# A minibinder for a MarR-type helix-turn-helix protein

The target was an HTH marR-type domain-containing protein from Alphaproteobacteria.

Target sequence: MAGEDLSPTQYAALATILRYGEVSQNHLGRLTAMDPSTISIVVRKLLKQGLIKRSNSDTDQRLTIITLTDAGAHYTLERLERSMEVGQRLLSPLSPEEQATLLELLHRIGSED

Starting binder: QSPFSPSARRRIRRVLYRLYREVSLIVNGEDIDEEDFENDPEAIRLAIFLFRLAMRFSRDFNQ

Predicted starting complex, target first:
Amino acid sequence: MAGEDLSPTQYAALATILRYGEVSQNHLGRLTAMDPSTISIVVRKLLKQGLIKRSNSDTDQRLTIITLTDAGAHYTLERLERSMEVGQRLLSPLSPEEQATLLELLHRIGSED
Amino acid sequence: QSPFSPSARRRIRRVLYRLYREVSLIVNGEDIDEEDFENDPEAIRLAIFLFRLAMRFSRDFNQ
Repeated sequence: MAGEDLSPTQYAALATILRYGEVSQNHLGRLTAMDPSTISIVVRKLLKQGLIKRSNSDTDQRLTIITLTDAGAHYTLERLERSMEVGQRLLSPLSPEEQATLLELLHRIGSED
Repeated sequence: QSPFSPSARRRIRRVLYRLYREVSLIVNGEDIDEEDFENDPEAIRLAIFLFRLAMRFSRDFNQ
């Protein structure tokens, strides 16, 4: 595990779980736009690596949810901090208003299909 | 239908490529060729997703 790296796809799943706190596997798939077979493989690998865990929802004991382990949160937060710095640098020529507008338009373009 | 000119779209795709490349380097040390990125719609979609996610976590967005 120490020498094994994750793909950007697996990282996106971890960052999404970090943002939401807890998610079901189906919800994670929708948030990341991964099909069911892809999200299943991603979840299985992340479980094996000890970066996520499954548990029952506190609000609905029938739901199985996914959360980060302490190791998963640490791994994700370190990389998130670096990726945020890259994003800030790449957007720095734009005003904050222009940045917000660009990101909203990119979201709409990404979801037009 | 797109709100962007062709030159603006090229600039945006280059920014998306650079973010995706940097994320790939951060998470697994793997460099990404720009032509491979531009020919992979799933990578482009993921780059947009990662950009939005990074900005949601960014403290500069809370100004």

All structures and binding effects described here were computed, not measured.

## The binder's helices and N-terminal loop

Aspartate in place of the binder's Arg52, in helix 3, would probably leave binding about the same. The model could not place the binder reliably with either charge there, so the starting design remained the parent.

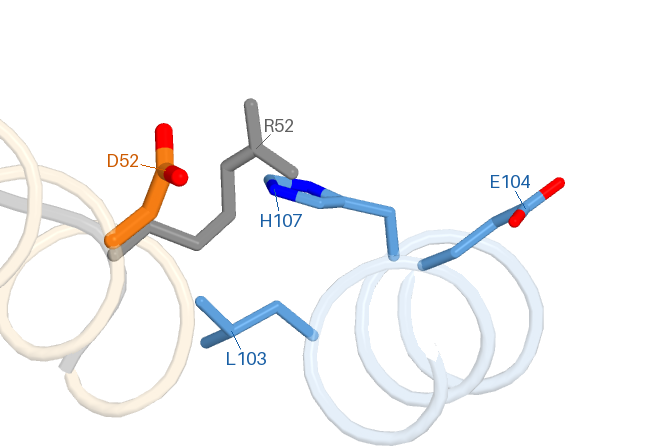
Aspartate (orange) in place of Arg52 (gray), with target Leu103, Glu104 and His107 (blue). The close-ups each come from a single predicted structure, whose polar contacts are dashed; the discussion ignores those that don't recur across predictions.

For tyrosine in place of Gln1, in the N-terminal loop, the prediction was no real change in affinity. The docking stayed uncertain, and the substitution was dropped.

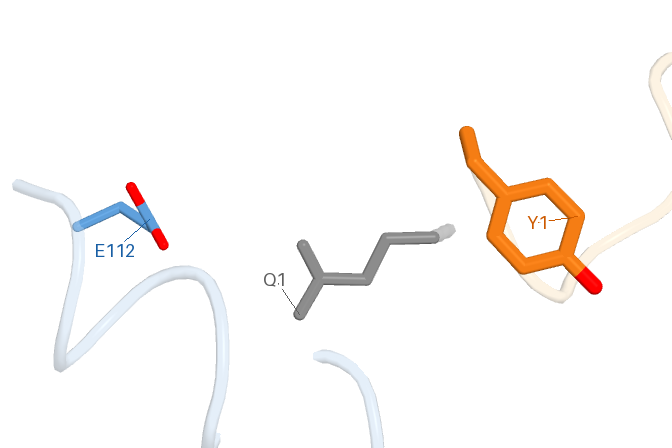
Tyrosine in place of Gln1, with target Glu112.

A mutant with isoleucine in place of Val23 and asparagine in place of Leu53 was predicted to bind about as well as the parent. It too lacked a well-defined complex and was set aside.

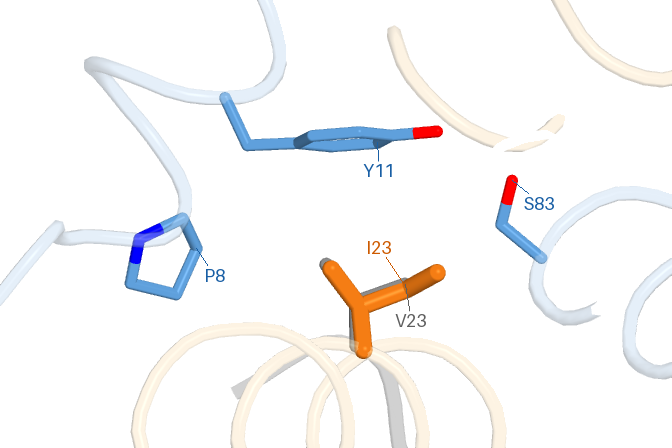
Isoleucine in place of Val23, with target Pro8, Tyr11 and Ser83.

Histidine in place of Phe49 was a predicted improvement in binding and gave a new parent. The binder now had a defined position, with His49 resting against target Thr16, Leu31 and Thr32 and hydrogen bonding to Thr16 and the Leu31 backbone. A ring able to form hydrogen bonds presumably suited this partly polar patch better than phenylalanine.

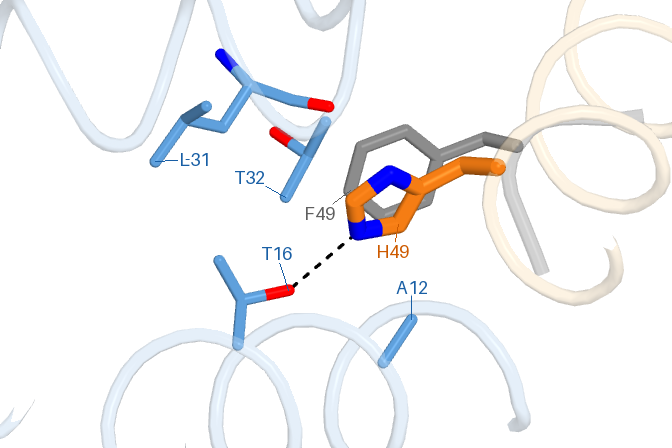
Histidine in place of Phe49, with target Thr16, Leu31 and Thr32.

Tryptophans in place of Pro3 and Tyr20, with isoleucine in place of Ser24, seemed to diminish the modelled affinity. In the parent, Pro3 lay on target Leu105, while Tyr20 met target Pro8 and Ser24 just grazed it. The mutant no longer docked convincingly. Added bulk may have been responsible, but no single substitution could be blamed.

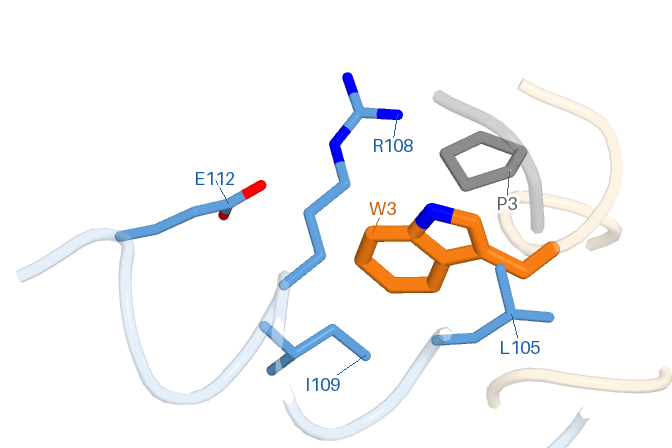
Tryptophan in place of Pro3, overlaid on the earlier design's pose, with target Leu105, Arg108 and Ile109.

## The surfaces near target Arg79 and Arg19

Leucine in place of Gln1, phenylalanine in place of Arg18 and valine in place of Ile26 would together probably compromise binding. Gln1 had made no lasting contact, Arg18 had leaned on target Leu90 close to the like-charged Arg89, and Ile26 had lain against target Arg79, Arg82 and Ser83. Any relief of charge repulsion did not save the mutant, whose placement became unreliable.

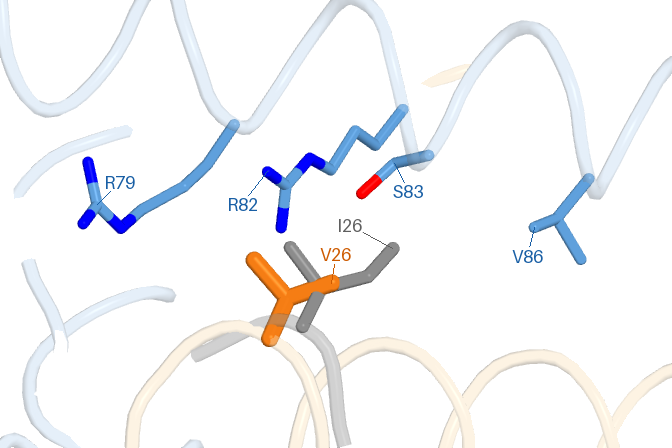
Valine in place of Ile26, with target Arg79, Arg82 and Ser83.

Tryptophan alone in place of Ile26 brought a predicted loss of affinity. The defined docking again disappeared, suggesting that the surface around target Arg79, Arg82 and Ser83 accommodated an indole poorly.

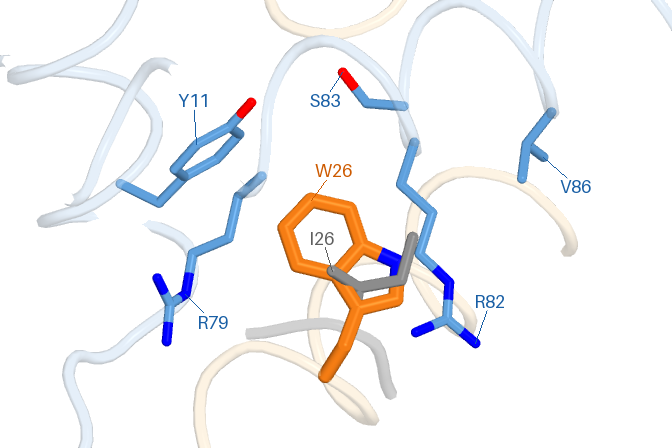
Tryptophan in place of Ile26, with target Arg79, Arg82 and Ser83.

Next to the parent, the mutant with leucine in place of Arg59 was expected to bind about equally well. Neither side chain engaged the target consistently, and the arginine stayed.

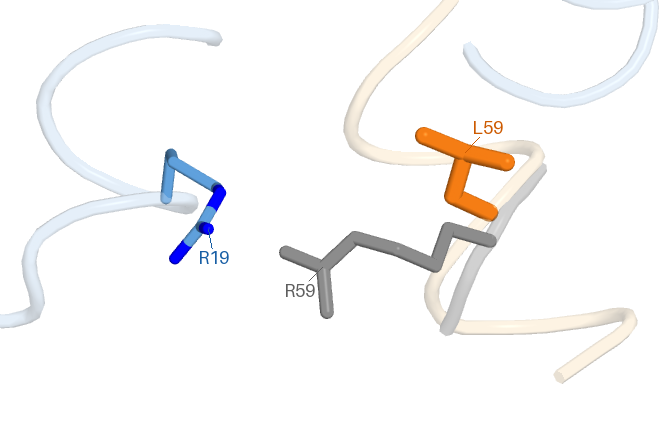
Leucine in place of Arg59, with target Arg19.

Serine in place of Ile26, with glutamate in place of Arg56, was a large improvement in predicted binding, and both were carried forward. Ser26 kept the contact with target Arg79 and added a hydrogen bond to it through its own backbone. Arg56 had hydrogen bonded to target Tyr20, whereas Glu56 formed a salt bridge with target Arg19.

The binder also shifted, bringing its Arg11, Leu19 and Val23 onto target Pro93, Ser83 and Pro8, respectively. Its Glu22 lost a salt bridge to target Arg89, but its Glu42 escaped the like-charged target Asp35. Better charge matching and less bulk were both plausible causes, though neither substitution was tested alone.

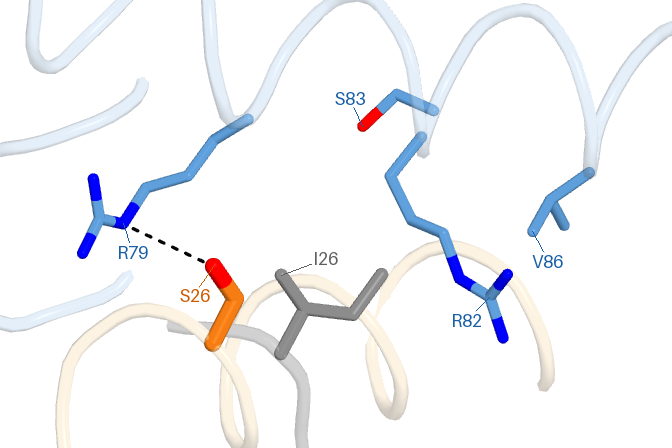
Serine in place of Ile26, with target Arg79, Arg82 and Ser83.

## The patches around target Ser83 and Pro8

Glutamine in place of Leu19 seemed to leave the computed affinity intact. Like leucine, it lay against target Ser83, and it added a hydrogen bond to that residue's backbone. The bond may only have repaid the cost of removing the amide from water. The parent was kept.

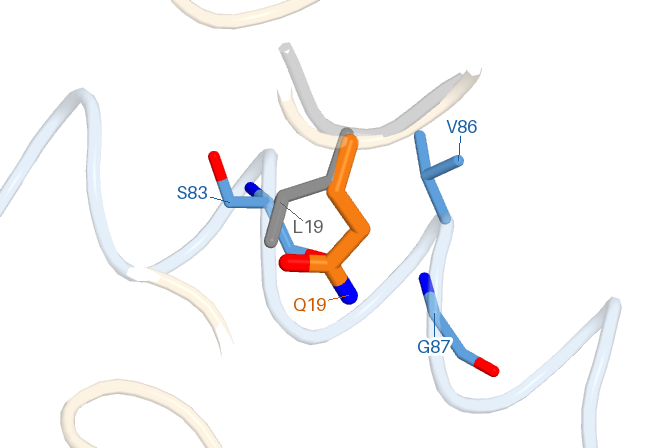
Glutamine in place of Leu19, with target Ser83, Val86 and Gly87.

Histidine in place of Leu50 would probably weaken binding. It preserved leucine's packing on target Tyr11 and Ala12, and also reached Pro8 and hydrogen bonded to its backbone. Elsewhere, binder Phe4 and Phe61 left target Leu102 and Met84, while binder Asp60 gained a salt bridge to target Arg19. These mixed changes did not clearly explain the loss.

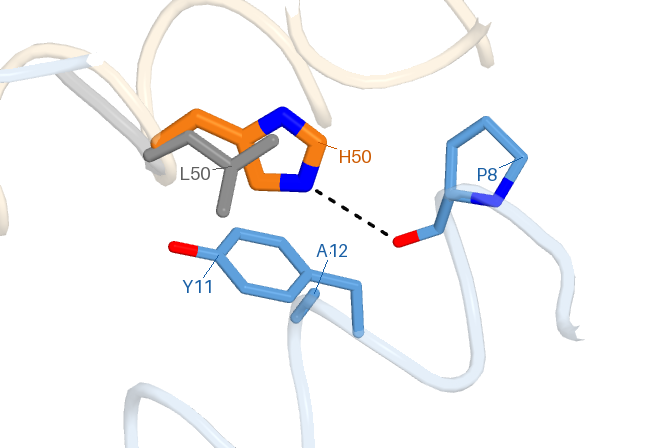
Histidine in place of Leu50, with target Pro8, Tyr11 and Ala12.

For threonine in place of Arg11, arginine in place of Glu22 and leucine in place of Ala54, the prediction was a large loss of affinity. Thr11 gave up the contact with target Pro93. Arg22 touched target Val86 but forfeited the salt bridge Glu22 had made with target Arg82, adding positive charge near a basic surface. Leu54 met target Ser83 and Met84 as alanine had, yet binder Leu19 and Ser26 lost their packing, perhaps because helix 1 had been nudged aside.

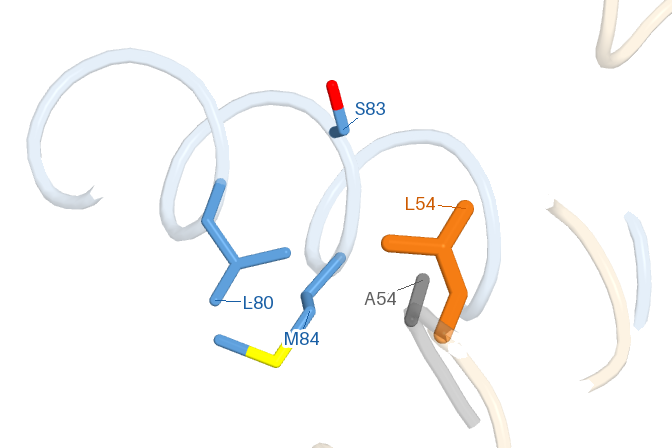
Leucine in place of Ala54, with target Leu80, Ser83 and Met84.

## The target's leucine cluster and the helix bearing Met84

The mutant with leucine in place of Phe51 was predicted to bind better than the parent and succeeded it. Phenylalanine had spanned target Leu91, Leu102 and Leu106, while leucine touched only Leu106. However, binder Val15 now reached target Leu91, and binder Met55 reached Gln99 and Leu102. The smaller side chain apparently let its neighbours settle in, although binder Ala54 and Ser58 lost touch with target Met84.

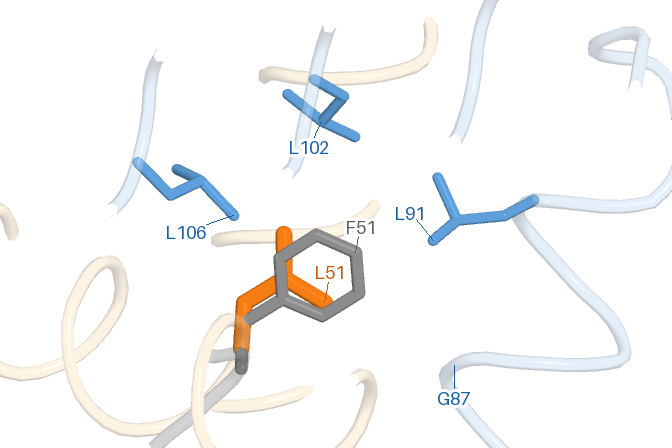
Leucine in place of Phe51, with target Leu91, Leu102 and Leu106.

Methionine in place of Leu51, lysine in place of Ala54 and isoleucine in place of Ser58 made a large step backward in predicted binding. Met51 still met target Leu106. Lys54 hydrogen bonded to target Ser83 and extended to Met84 and Gly87, while Ile58 packed against Met84 and Gln88 but lacked serine's hydrogen bond to Gln88. Binder Val15, Leu19 and Phe57 all lost packing. As with Leu54, a larger residue at 54 may have displaced Leu19 from target Ser83, though neither mutant isolated that effect.

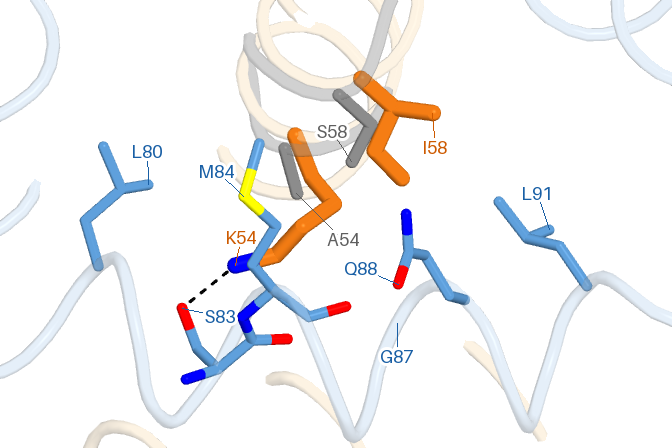
Lysine in place of Ala54 and isoleucine in place of Ser58, with target Ser83, Met84 and Gln88.

## The target's N-terminal segment and nearby helices

Methionine in place of Ser26, leucine in place of Val27 and tryptophan in place of Leu53 seemed to cut the modelled affinity sharply. In the parent, Ser26 had held target Arg79, and Leu53 had rested on target Ala15 and Arg19. Val27 had nestled among target Leu6, Ser7, Tyr11 and Tyr75, with a main-chain hydrogen bond to Leu6. With all three enlarged, no trustworthy complex emerged, possibly because of crowding.

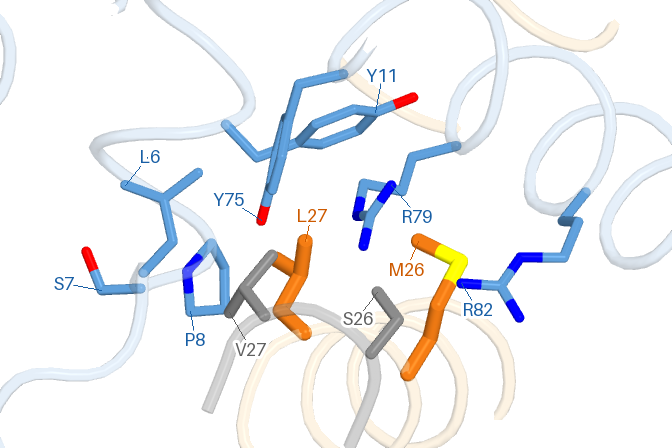
Leucine in place of Val27 and methionine in place of Ser26, with target Leu6, Tyr11, Tyr75 and Arg79.

Histidine in place of Leu50, now in the Leu51 parent, would probably compromise binding severely. It still touched target Tyr11 and Ala12, but this time made no hydrogen bond to Pro8. The binder shifted, with Ser26 gaining target Arg82 and with Pro3 and Phe4 leaving target Leu105, Thr101 and Leu102. A polar ring without a partner may have been costly here.

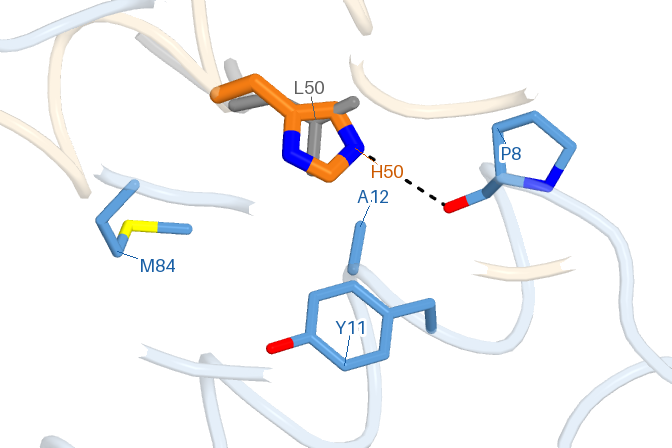
Histidine in place of Leu50, with target Pro8, Tyr11 and Ala12.

For glutamine in place of Leu19, threonine in place of Glu22 and histidine in place of Leu50, the prediction was a gain in affinity, and all three were kept. Gln19 traded leucine's packing on target Ser83 and Val86 for hydrogen bonds to the Ser83 side chain and backbone. Thr22 only brushed target Arg82 and Val86, giving up the salt bridge to Arg82. His50 hydrogen bonded to the target Pro8 backbone, and binder Ala54 regained target Met84.

His50 alone had been unfavorable even when it made that bond, and Gln19 alone had been neutral in an earlier parent. The benefit therefore appeared to depend on the combination, with the share of Thr22 unknown.

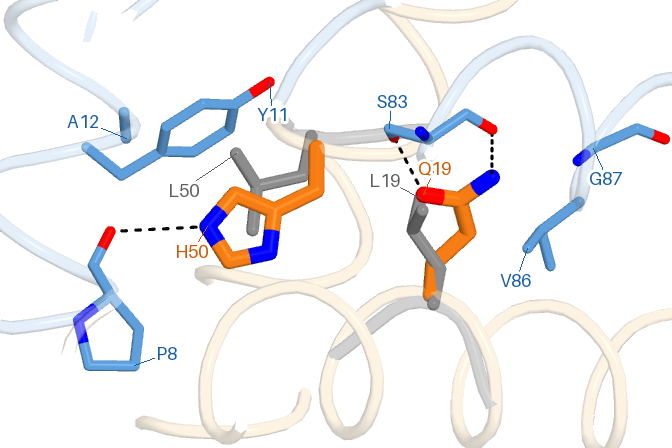
Histidine in place of Leu50 and glutamine in place of Leu19, with target Pro8, Tyr11 and Ser83.

## What the target wants from a binder

That last mutant was the best design overall, confidently docked and predicted to bind far better than the start.

Final binder: QSPFSPSARRRIRRVLYRQYRTVSLSVNGEDIDEEDFENDPEAIRLAIHHLRLAMEFSRDFNQ

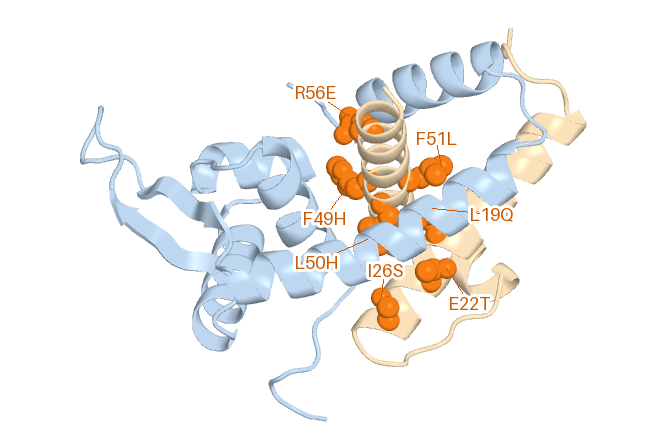
The final complex, with the target pale blue, the binder pale orange and side chains that differ from the start as orange spheres.

The predictions favored a hydrophobic core in which binder Phe4, Ile12, Val15, Ile48, Leu51 and Met55 covered the target's leucine cluster, with leucine preferred to phenylalanine at 51. Binder Phe57 and Phe61 covered target Met84, and Val27 fitted against the target's N-terminal segment.

Around that core, they favored polar residues with partners: histidine at 49 by target Thr32, serine at 58 by target Gln88 and, as a pair, a small serine at 26 by target Arg79 and an acid at 56 facing target Arg19. Histidine at 50 was favored only alongside Gln19 and Thr22.

They argued against tryptophan at 26 and, less surely because the substitutions came in groups, against extra bulk at 27, 53 and 54 or a positive charge at 22. A new hydrogen bond did not by itself ensure better predicted binding, especially when packing was lost elsewhere.